# Antibody variants against a Bradyrhizobium DUF768 protein

The target is a DUF768 domain-containing protein from an unclassified Bradyrhizobium.

Target sequence: MSERVIAFVEQWVTNNVHAGAPAEGEDIQAKSLAQQCRAEALAAGIPAAEIDDEFDDLTAFMSAQIQEANEREEGRS

Starting antibody Fv, with each chain numbered sequentially: VH: EVQLVESGGGLVKPGGSLKLSCTASGFTVGSSHMSWVRQTPEKRLEWVAFIRADSDSTYYPDTVKGRFTISRDNAENTLYLQMSSLKSEDTAIYYCARVDYSAFHYWGLGTTLTVSS VL: DIQMTQSPSSLSASLGGRVTITCKASQDVLRLLAWYQHKPGKGPRLLIHYASRLQPGIPSRFSGSGSGRDYSFSISNLEPEDVATYYCLQARPPKSFGAGTKLELK

Predicted structure:
């Protein structure tokens, strides 16, 4: 397993995935987040193949992260 | 309705080869992440192969790497598992599965491989 | 590779009762954890994915929870059709299953 990929993605999610609905649906938001994460990983020297070795479906992972962020906000109300 | 039907199982001697097929209906096999999972005689479930929808990259656990090859034929909507250098520990029921949300969402009924000297 | 320890290996419980099955991972699985029901002669049936998300058509008496390395699965109001073997799956590559829990009714 690549520790650097997991650390990068987890930190990226912490910094970039927040509660609050965009105007678009969650599927579109999750796909956009996955694309942004891949682009920033590449700029940091992490090619897409290394991400794919650690996450078989990054878009689905981002969808789950959006849902967790929303659930945290709902639980605080 | 999503359906997956495995075929091609049988009895093989150690060192032999066999190719399993999985015919899909209700979706296009080329547009989904697909996998093979086996159940051993001890009732353990083991992932054995994965092929990505977006890049056709393939992945295997060390126990089968170099011996098993996952592939697909989109014109026939069929997934394959080519197995070679078979060992007795490869004896199992082999399931074809579609992967959604990183989980094996749809499974076939399985096809049985027995490797026996 | 991530090892999954599923407990218990077997359960016996009464109709209408409640059971809990646990899976512990050797590493954080990022809530990429699923639960399956498996009956002889059929393919496994996905009940829960992403630790707690119930599949459409699965009764709400099935539930899952957990994070990090520690996950739980519960069935309440047990019914005869719940007799099966249950498996967890961690979905970080390489994916791995727990050893299974065989549920029987008293």
């Amino acid at each position: 397993m690549s520790e650097r990929v997991i650390a990068f993605v987890e930190q990226w999610v912490t910094n970039n995935v927040h509660a609050g609905a965009p105007a678009e649906g969650e599927d579109i938001q999750a796909k956009s987040l996955a694309q942004q994460c891949r682009a920033e990983a590449l700029a940091a020297g992490i090619p897409a193949a290394e991400i794919d070795d650690e996450f078989d479906d990054l878009t689905a992972f981002m969808s789950a992260q959006i849902q967790e962020a929303n659930e945290r906000e709902e639980g605080r109300s | 309705e999503v359906q997956l039907v495995e075929s091609g199982g049988g009895l093989v001697k150690p060192g032999g080869s066999l190719k399993l097929s999985c015919t899909a209906s209700g979706f296009t096999v080329g547009s989904s992440h697909m996998s093979w999972v086996r159940q051993t005689p001890e009732k353990r479930l083991e992932w054995v192969a994965f092929i990505r929808a977006d890049s056709d990259s393939t992945y295997y656990p060390d126990t089968v790497k170099g011996r098993f090859t996952i592939s697909r034929d989109n014109a026939e909507n069929t997934l394959y598992l080519q197995m070679s250098s078979l060992k007795s520990e490869d004896t199992a029921i082999y399931y074809c599965a579609r992967v959604d949300y990183s989980a094996f969402h749809y499974w076939g009924l399985g096809t049985t491989l027995t490797v026996s000297s | 590779d991530i090892q999954m320890t599923q407990s218990p290996s077997s359960l016996s419980a009464s109709l209408g009762g409640r059971v809990t099955i646990t899976c512990k991972a050797s590493q954080d699985v990022l809530r990429l954890l699923a639960w399956y029901q498996h009956k002889p002669g059929k393919g496994p049936r996905l009940l829960i994915h992403y630790a707690s998300r119930l599949q459409p058509g699965i009764p709400s008496r099935f539930s899952g929870s957990g994070s990090g390395r520690d996950y739980s699965f519960s069935i309440s109001n047990l019914e005869p059709e719940d007799v099966a073997t249950y498996y967890c799956l961690q979905a970080r590559p390489p994916k791995s299953f727990g050893a299974g829990t065989k549920l029987e009714l008293k």

All structures and binding outcomes here are computed predictions rather than measurements.

## Heavy F50->I, heavy Y101->S and light R92->E

In the starting antibody, heavy F50 rests against target D56 and heavy Y101 against target A60, while light R92 touches target I6 and forms a salt bridge with target E54. Together, the swaps are predicted to weaken binding greatly. The mutant has no reliable pose to inspect, but a glutamate facing target E54 would plausibly turn attraction into repulsion. The starting antibody remains the parent sequence.

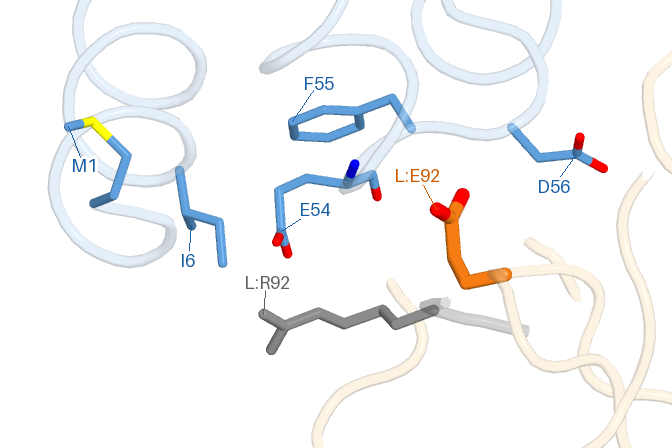
Light R92->E near target I6 and E54, with the old side chain in gray, the new one in orange and target residues in blue. Only one of the repeated predictions is pictured each time, with dashes for its possible hydrogen bonds; the text counts only contacts that most of the models share.

## Heavy Y101->V, light L30->G and light R92->Y

Heavy Y101 contacts target A60, light L30 sits against the hydrophobic target residues I6 and F55, and light R92 pairs with target E54. Predicted affinity falls steeply, and the mutant cannot be placed with confidence. Glycine leaves no side chain to cover the hydrophobic patch and tyrosine cannot form a salt bridge, so several losses may add up.

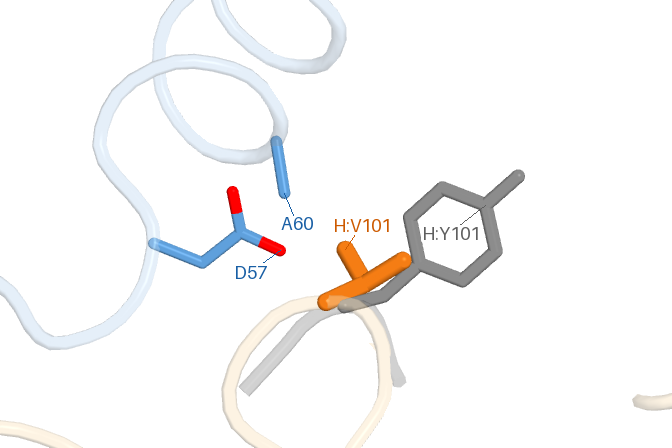
Heavy Y101->V near target D57 and A60, with the mutant laid onto the parent's pose.

## Heavy R52->E and heavy Y101->L

Heavy R52, in CDR-H2, forms a salt bridge with target D52 and a hydrogen bond to the backbone of target D56, though it also lies near the positive target R38. Heavy Y101 touches target A60. This pair is predicted to diminish binding severely. Heavy L101 still reaches target A60, but heavy E52 makes no lasting contact. The missing arginine is the likelier cause, since glutamate can neither donate its hydrogen bond nor pair with an aspartate.

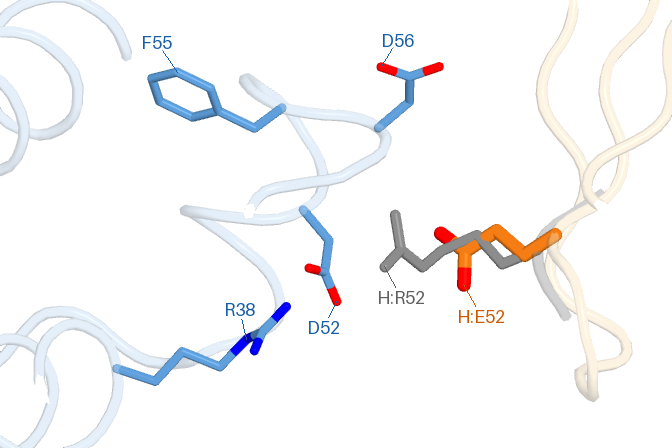
Heavy R52->E shown with target R38, D52, F55 and D56.

## Heavy Y59->A, heavy S102->R and light P93->Y

All three positions face the target's acidic stretch: heavy Y59 lies against D53, heavy S102 hydrogen-bonds to D56, and light P93 contacts D53 and E54. The result is a large fall in predicted affinity, with no dependable pose. Arginine might seem a natural partner for this surface, but it may be too long here, and alanine gives up the tyrosine's packing. The individual effects cannot be separated.

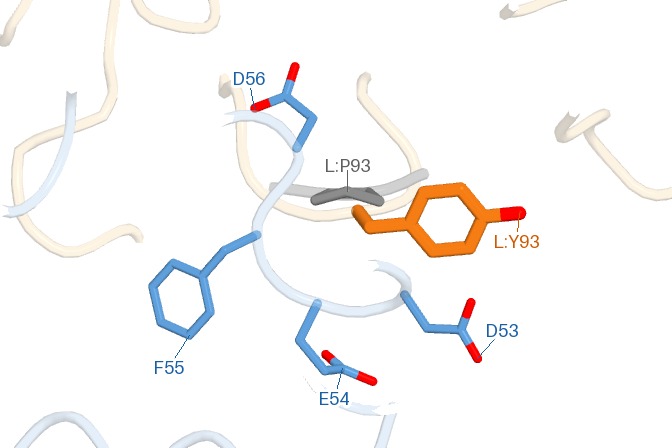
Light P93->Y beside target D53 through D56, with the mutant superposed on the parent's pose.

## Heavy H33->R, heavy Y101->F and light L30->D

Heavy H33 only grazes target D56 and D57, heavy Y101 meets target A60, and light L30 covers target I6 and F55. The combination is predicted to weaken binding sharply, and no convincing complex emerges. One plausible cost is the aspartate, which would bring a charge to a hydrophobic patch, where shedding its surrounding water is expensive.

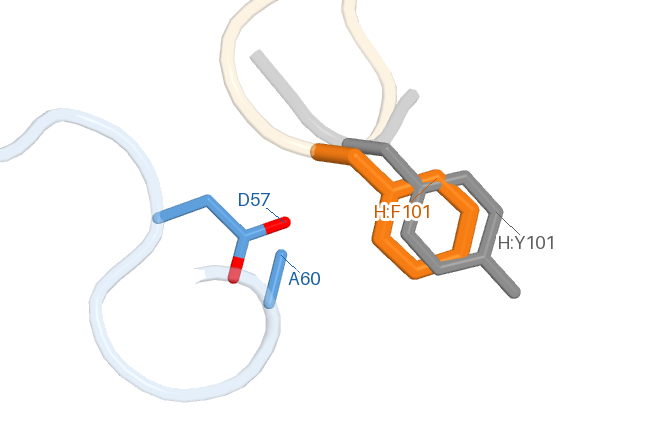
Heavy Y101->F near target D57 and A60, overlaid on the parent's pose.

## Light L30->I and light R53->S

Light L30 contacts target I6 and F55. Light R53, in CDR-L2, lies along target A64 and Q67, hydrogen-bonding to the backbone of the first and to the second as well. Predicted affinity falls. Light I30 keeps the leucine's partners and adds target F61, which light Y50 now also touches, but light S53 has no stable contact. Serine is probably too short to reach this helix, and the extra packing does not appear to compensate.

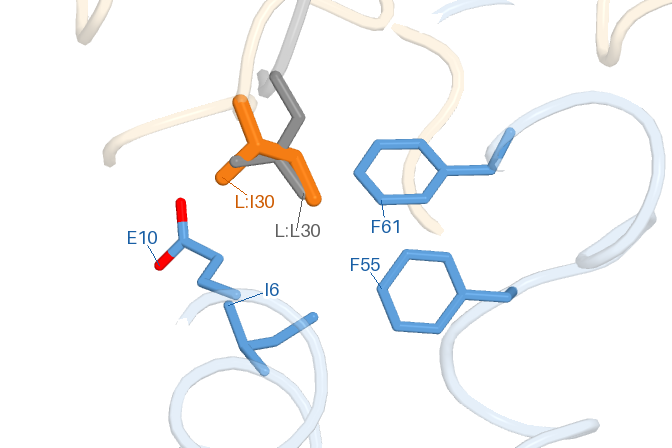
Light L30->I among target I6, E10, F55 and F61.

## Light L30->Q, light Y50->R and light K95->R

Light L30 sits on target I6 and F55, light Y50 packs against target A64 and E68 and hydrogen-bonds to Q65 and E68, and light K95 pairs with target D56. These swaps are predicted to diminish binding. The pose shifts: light Q30 now meets target E10, F61 and Q65, light R50 moves to target S63, and light R95 keeps the salt bridge. Light R31 trades its salt bridge with target E68 for one with E71, and heavy S102 loses its bond to target D56. The new polar contacts seem a poor exchange for the original packing.

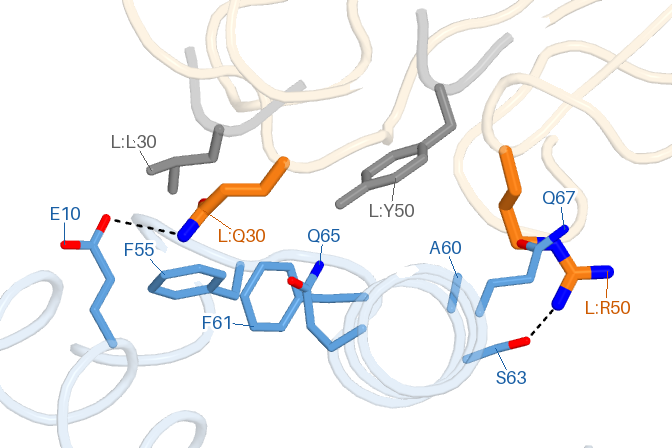
Light L30->Q and light Y50->R with target residues including E10, F61, S63 and Q65.

## Heavy R52->F and light P93->V

Heavy R52 holds target D52 and the backbone of D56, while light P93, in CDR-L3, touches target D53 and E54. Predicted affinity falls a long way, and the mutant's position on the target is uncertain. Phenylalanine offers neither charge nor hydrogen-bond donors, a likely handicap here, and replacing proline may also loosen the light-chain loop.

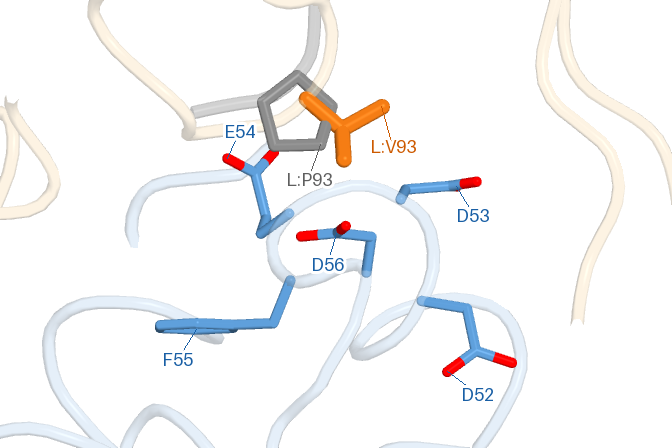
Light P93->V alongside target D52 through D56.

## Heavy S102->H, light R31->K and light R92->L

Heavy S102, in CDR-H3, hydrogen-bonds to target D56. Light R31 pairs with target E68, and light R92 contacts target I6 and E54. This mutant is predicted to boost binding and becomes the parent sequence.

Heavy H102 packs against target D56 and D57 and hydrogen-bonds to their backbone. Nearby, heavy H33 settles against target D56, and heavy R52 gains bonds to the backbone of target D52 and F55. Light K31 keeps the salt bridge, while light L92 gives up the arginine's partners for target M1. A closer fit around the acidic loop is a reasonable explanation, though no swap is tested alone.

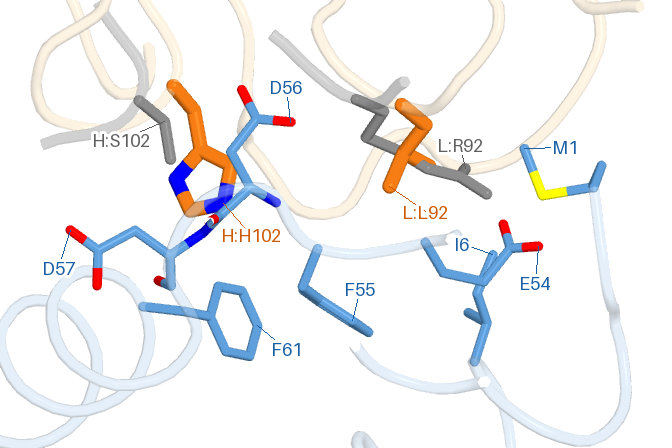
Heavy S102->H and light R92->L with target residues including M1, E54, D56 and D57.

## Heavy Y59->D and heavy Y101->F

In the new parent sequence, heavy Y59 both packs against and hydrogen-bonds to target D53, and heavy Y101 still touches target A60. The two swaps are predicted to weaken binding. Heavy F101 preserves its contact, whereas heavy D59 no longer engages the target. That points toward heavy position 59, where a short, negative side chain is a poor partner for another aspartate.

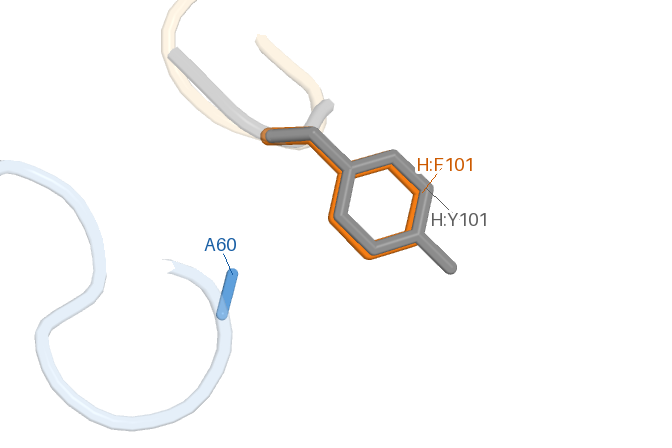
Heavy Y101->F next to target A60.

## Heavy Y59->F and light R53->I

Heavy Y59 and light R53 each combine packing with a hydrogen bond, to target D53 and Q67 respectively. With both replaced, predicted affinity falls. Heavy F59 and light I53 still touch the same partners, but neither side chain can hydrogen-bond. Shape alone therefore seems insufficient at one or both of these polar sites.

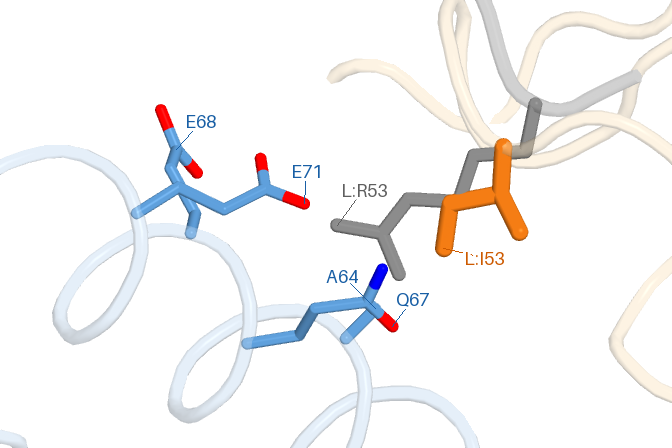
Light R53->I near target A64, Q67, E68 and E71.

## Light K31->R, light L92->R and light P93->F

Light K31 pairs with target E68, light L92 touches target M1, and light P93 rests on target E54. Predicted affinity is essentially unchanged, so the parent sequence stays. Both arginines recover their original contacts, and light F93 spreads across target D53 through D56, forming a backbone-to-backbone hydrogen bond with E54. However, heavy R52 loses its salt bridge with target D52, and heavy H33 shifts from target D56 to D57. The gains and losses may simply cancel.

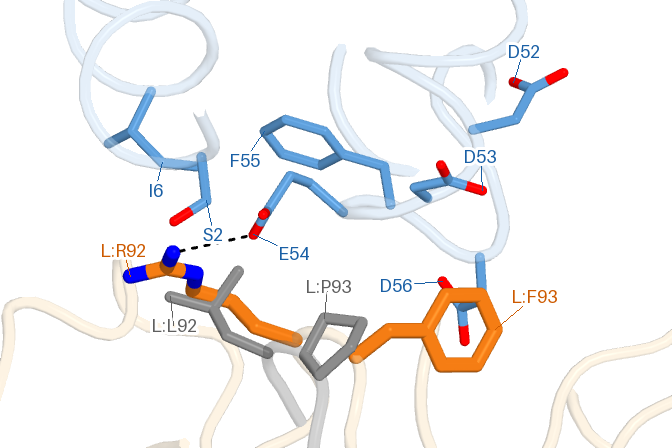
Light P93->F and light L92->R with target residues including I6, D53, E54 and F55.

## Heavy R52->K, light K31->M and light Y50->H

Heavy R52 pairs with target D52 and bonds to the backbone of target D52, F55 and D56. Light K31 pairs with target E68, and light Y50 contacts target A64, Q65 and E68. The mutant is predicted to diminish binding drastically. Heavy K52 has no persistent contact, light M31 hardly reaches target E68, and light H50 retains only target A64. Heavy H33 also loses its bond to the target D56 backbone. Lysine keeps the charge but lacks arginine's broad, flat array of hydrogen-bond donors, which may account for part of the loss.

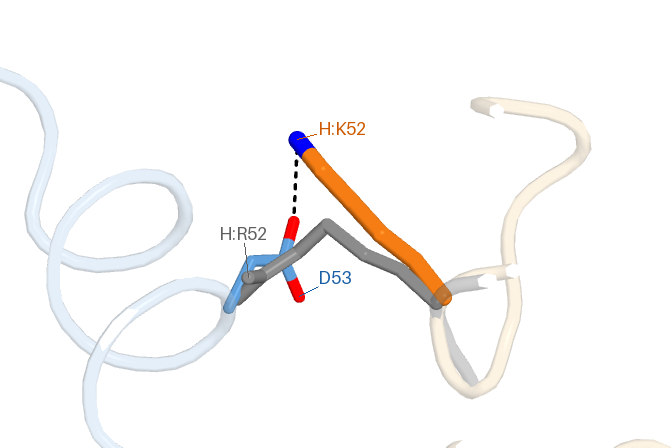
Heavy R52->K near target D53, with the parent antibody laid onto the mutant's pose.

## Heavy F50->H, heavy R52->Q and light Q27->K

Heavy F50 lies against target D56, heavy R52 grips target D52 and the adjoining loop backbone, and light Q27 just brushes target M1. A steep fall in predicted affinity follows, with no trustworthy pose. Glutamine can donate hydrogen bonds, but it is shorter than arginine and uncharged, so it probably cannot maintain the same network.

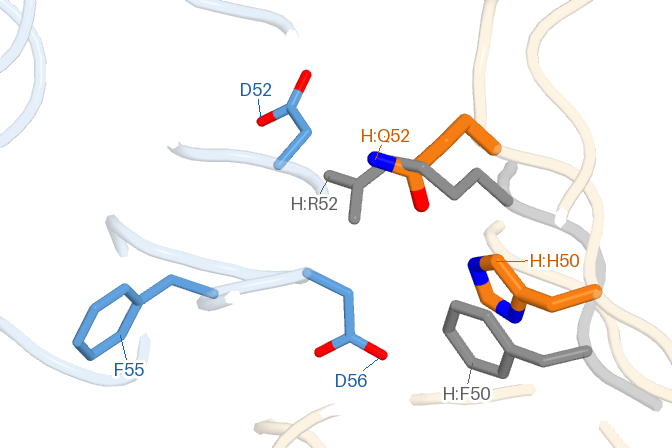
Heavy R52->Q and heavy F50->H with target D52, F55 and D56.

## Heavy H102->Y, light Y50->H and light K95->R

Heavy H102 fits against target D56 and D57, light Y50 lies on the helix at target A64 and E68, and light K95 pairs with target D56. These swaps are predicted to weaken binding substantially, leaving the pose unresolved. Tyrosine may be too large to reproduce histidine's backbone bonds, and light H50 covered less of the helix in the earlier mutant that carried it.

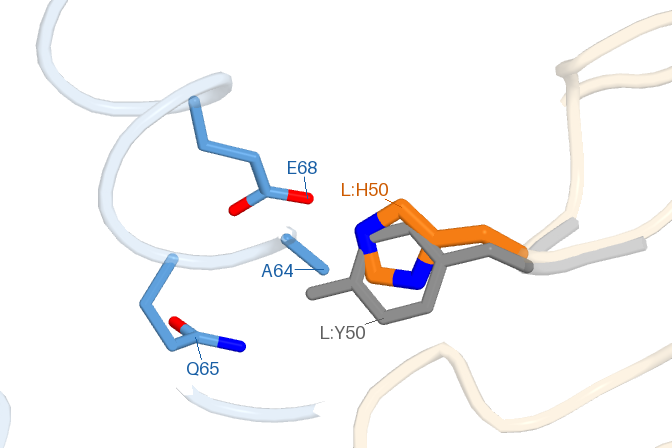
Light Y50->H near target A64, Q65 and E68, with the mutant placed on the parent's pose.

## Heavy Y101->D and light K31->R

Heavy Y101 touches target A60, and light K31 packs against target E68 and forms a salt bridge with it. Predicted affinity rises, and this mutant becomes the parent sequence. Heavy D101 and light R31 keep those same interactions, so the contacts do not explain the gain. Evidently the model does not require an aromatic ring at heavy position 101, but neither swap can claim the improvement alone.

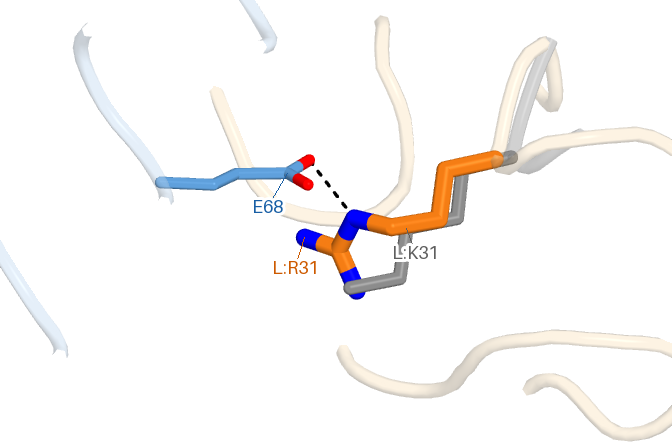
Light K31->R facing target E68.

## Heavy R52->K, heavy H102->Q and light D28->R

Heavy R52 and heavy H102 both hydrogen-bond to the backbone of the target's acidic loop, while light D28 sits near the like-charged target E10. The mutant is predicted to diminish binding heavily. Light R28 does form a salt bridge with target E10, but heavy K52 only skims target D56, and heavy Q102 packs without the histidine's backbone bonds. Heavy H33 and Y59 lose contacts too. Correcting one charge mismatch apparently cannot offset a loosened hold on the loop.

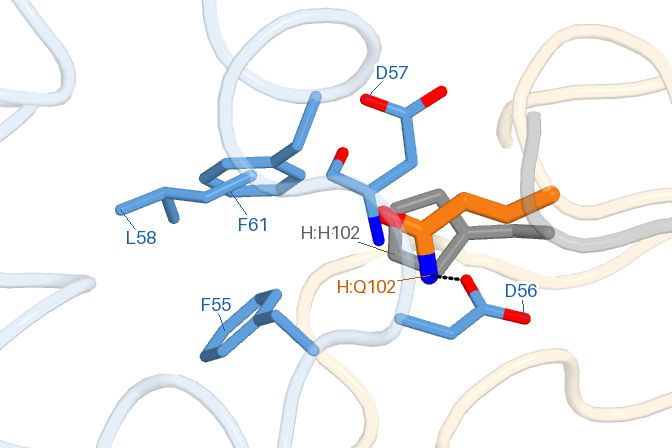
Heavy H102->Q with target F55, D56, D57, L58 and F61.

## What the predictions favor

The best design overall carries heavy Y101->D, heavy S102->H and light R92->L, with light position 31 back at its original arginine. It has a confidently modelled interface and is predicted to strengthen binding greatly over the start.

Final sequence: VH: EVQLVESGGGLVKPGGSLKLSCTASGFTVGSSHMSWVRQTPEKRLEWVAFIRADSDSTYYPDTVKGRFTISRDNAENTLYLQMSSLKSEDTAIYYCARVDDHAFHYWGLGTTLTVSS VL: DIQMTQSPSSLSASLGGRVTITCKASQDVLRLLAWYQHKPGKGPRLLIHYASRLQPGIPSRFSGSGSGRDYSFSISNLEPEDVATYYCLQALPPKSFGAGTKLELK

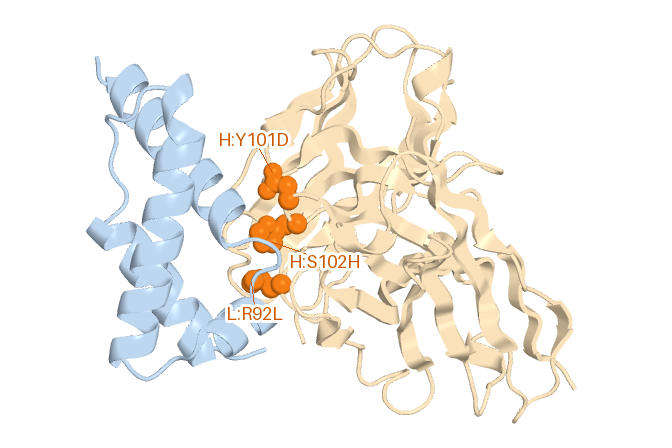
The final complex, with the target in pale blue, the antibody in pale orange and side chains that differ from the start as orange spheres.

Above all, the predictions favor a precise hold on target D52 through D57. Heavy R52 supplies charge and backbone hydrogen bonds, and every mutant replacing it, even with lysine, has much lower predicted affinity. Heavy H102 and H33 add compact rings that bond to the loop backbone, heavy Y59 offers a hydroxyl to target D53, and heavy F50 and light K95 meet target D56 with packing and positive charge.

On the light chain, the models favor hydrophobic L30 and L32 over the patch formed by target I6, F55 and F61, aromatic Y50 against target F61 and A64, and long, positive side chains at positions 31 and 53 for target E68, Q67 and E71. Heavy position 101 and light positions 92 and 93 appear more adaptable, depending on the accompanying swaps.

Because the swaps come in groups, these preferences are inferences. The predictions argue against placing acids opposite target D52, D53 or E54, putting glycine or polar residues on the hydrophobic patch, and giving up hydrogen bonds to the acidic loop for a new salt bridge elsewhere.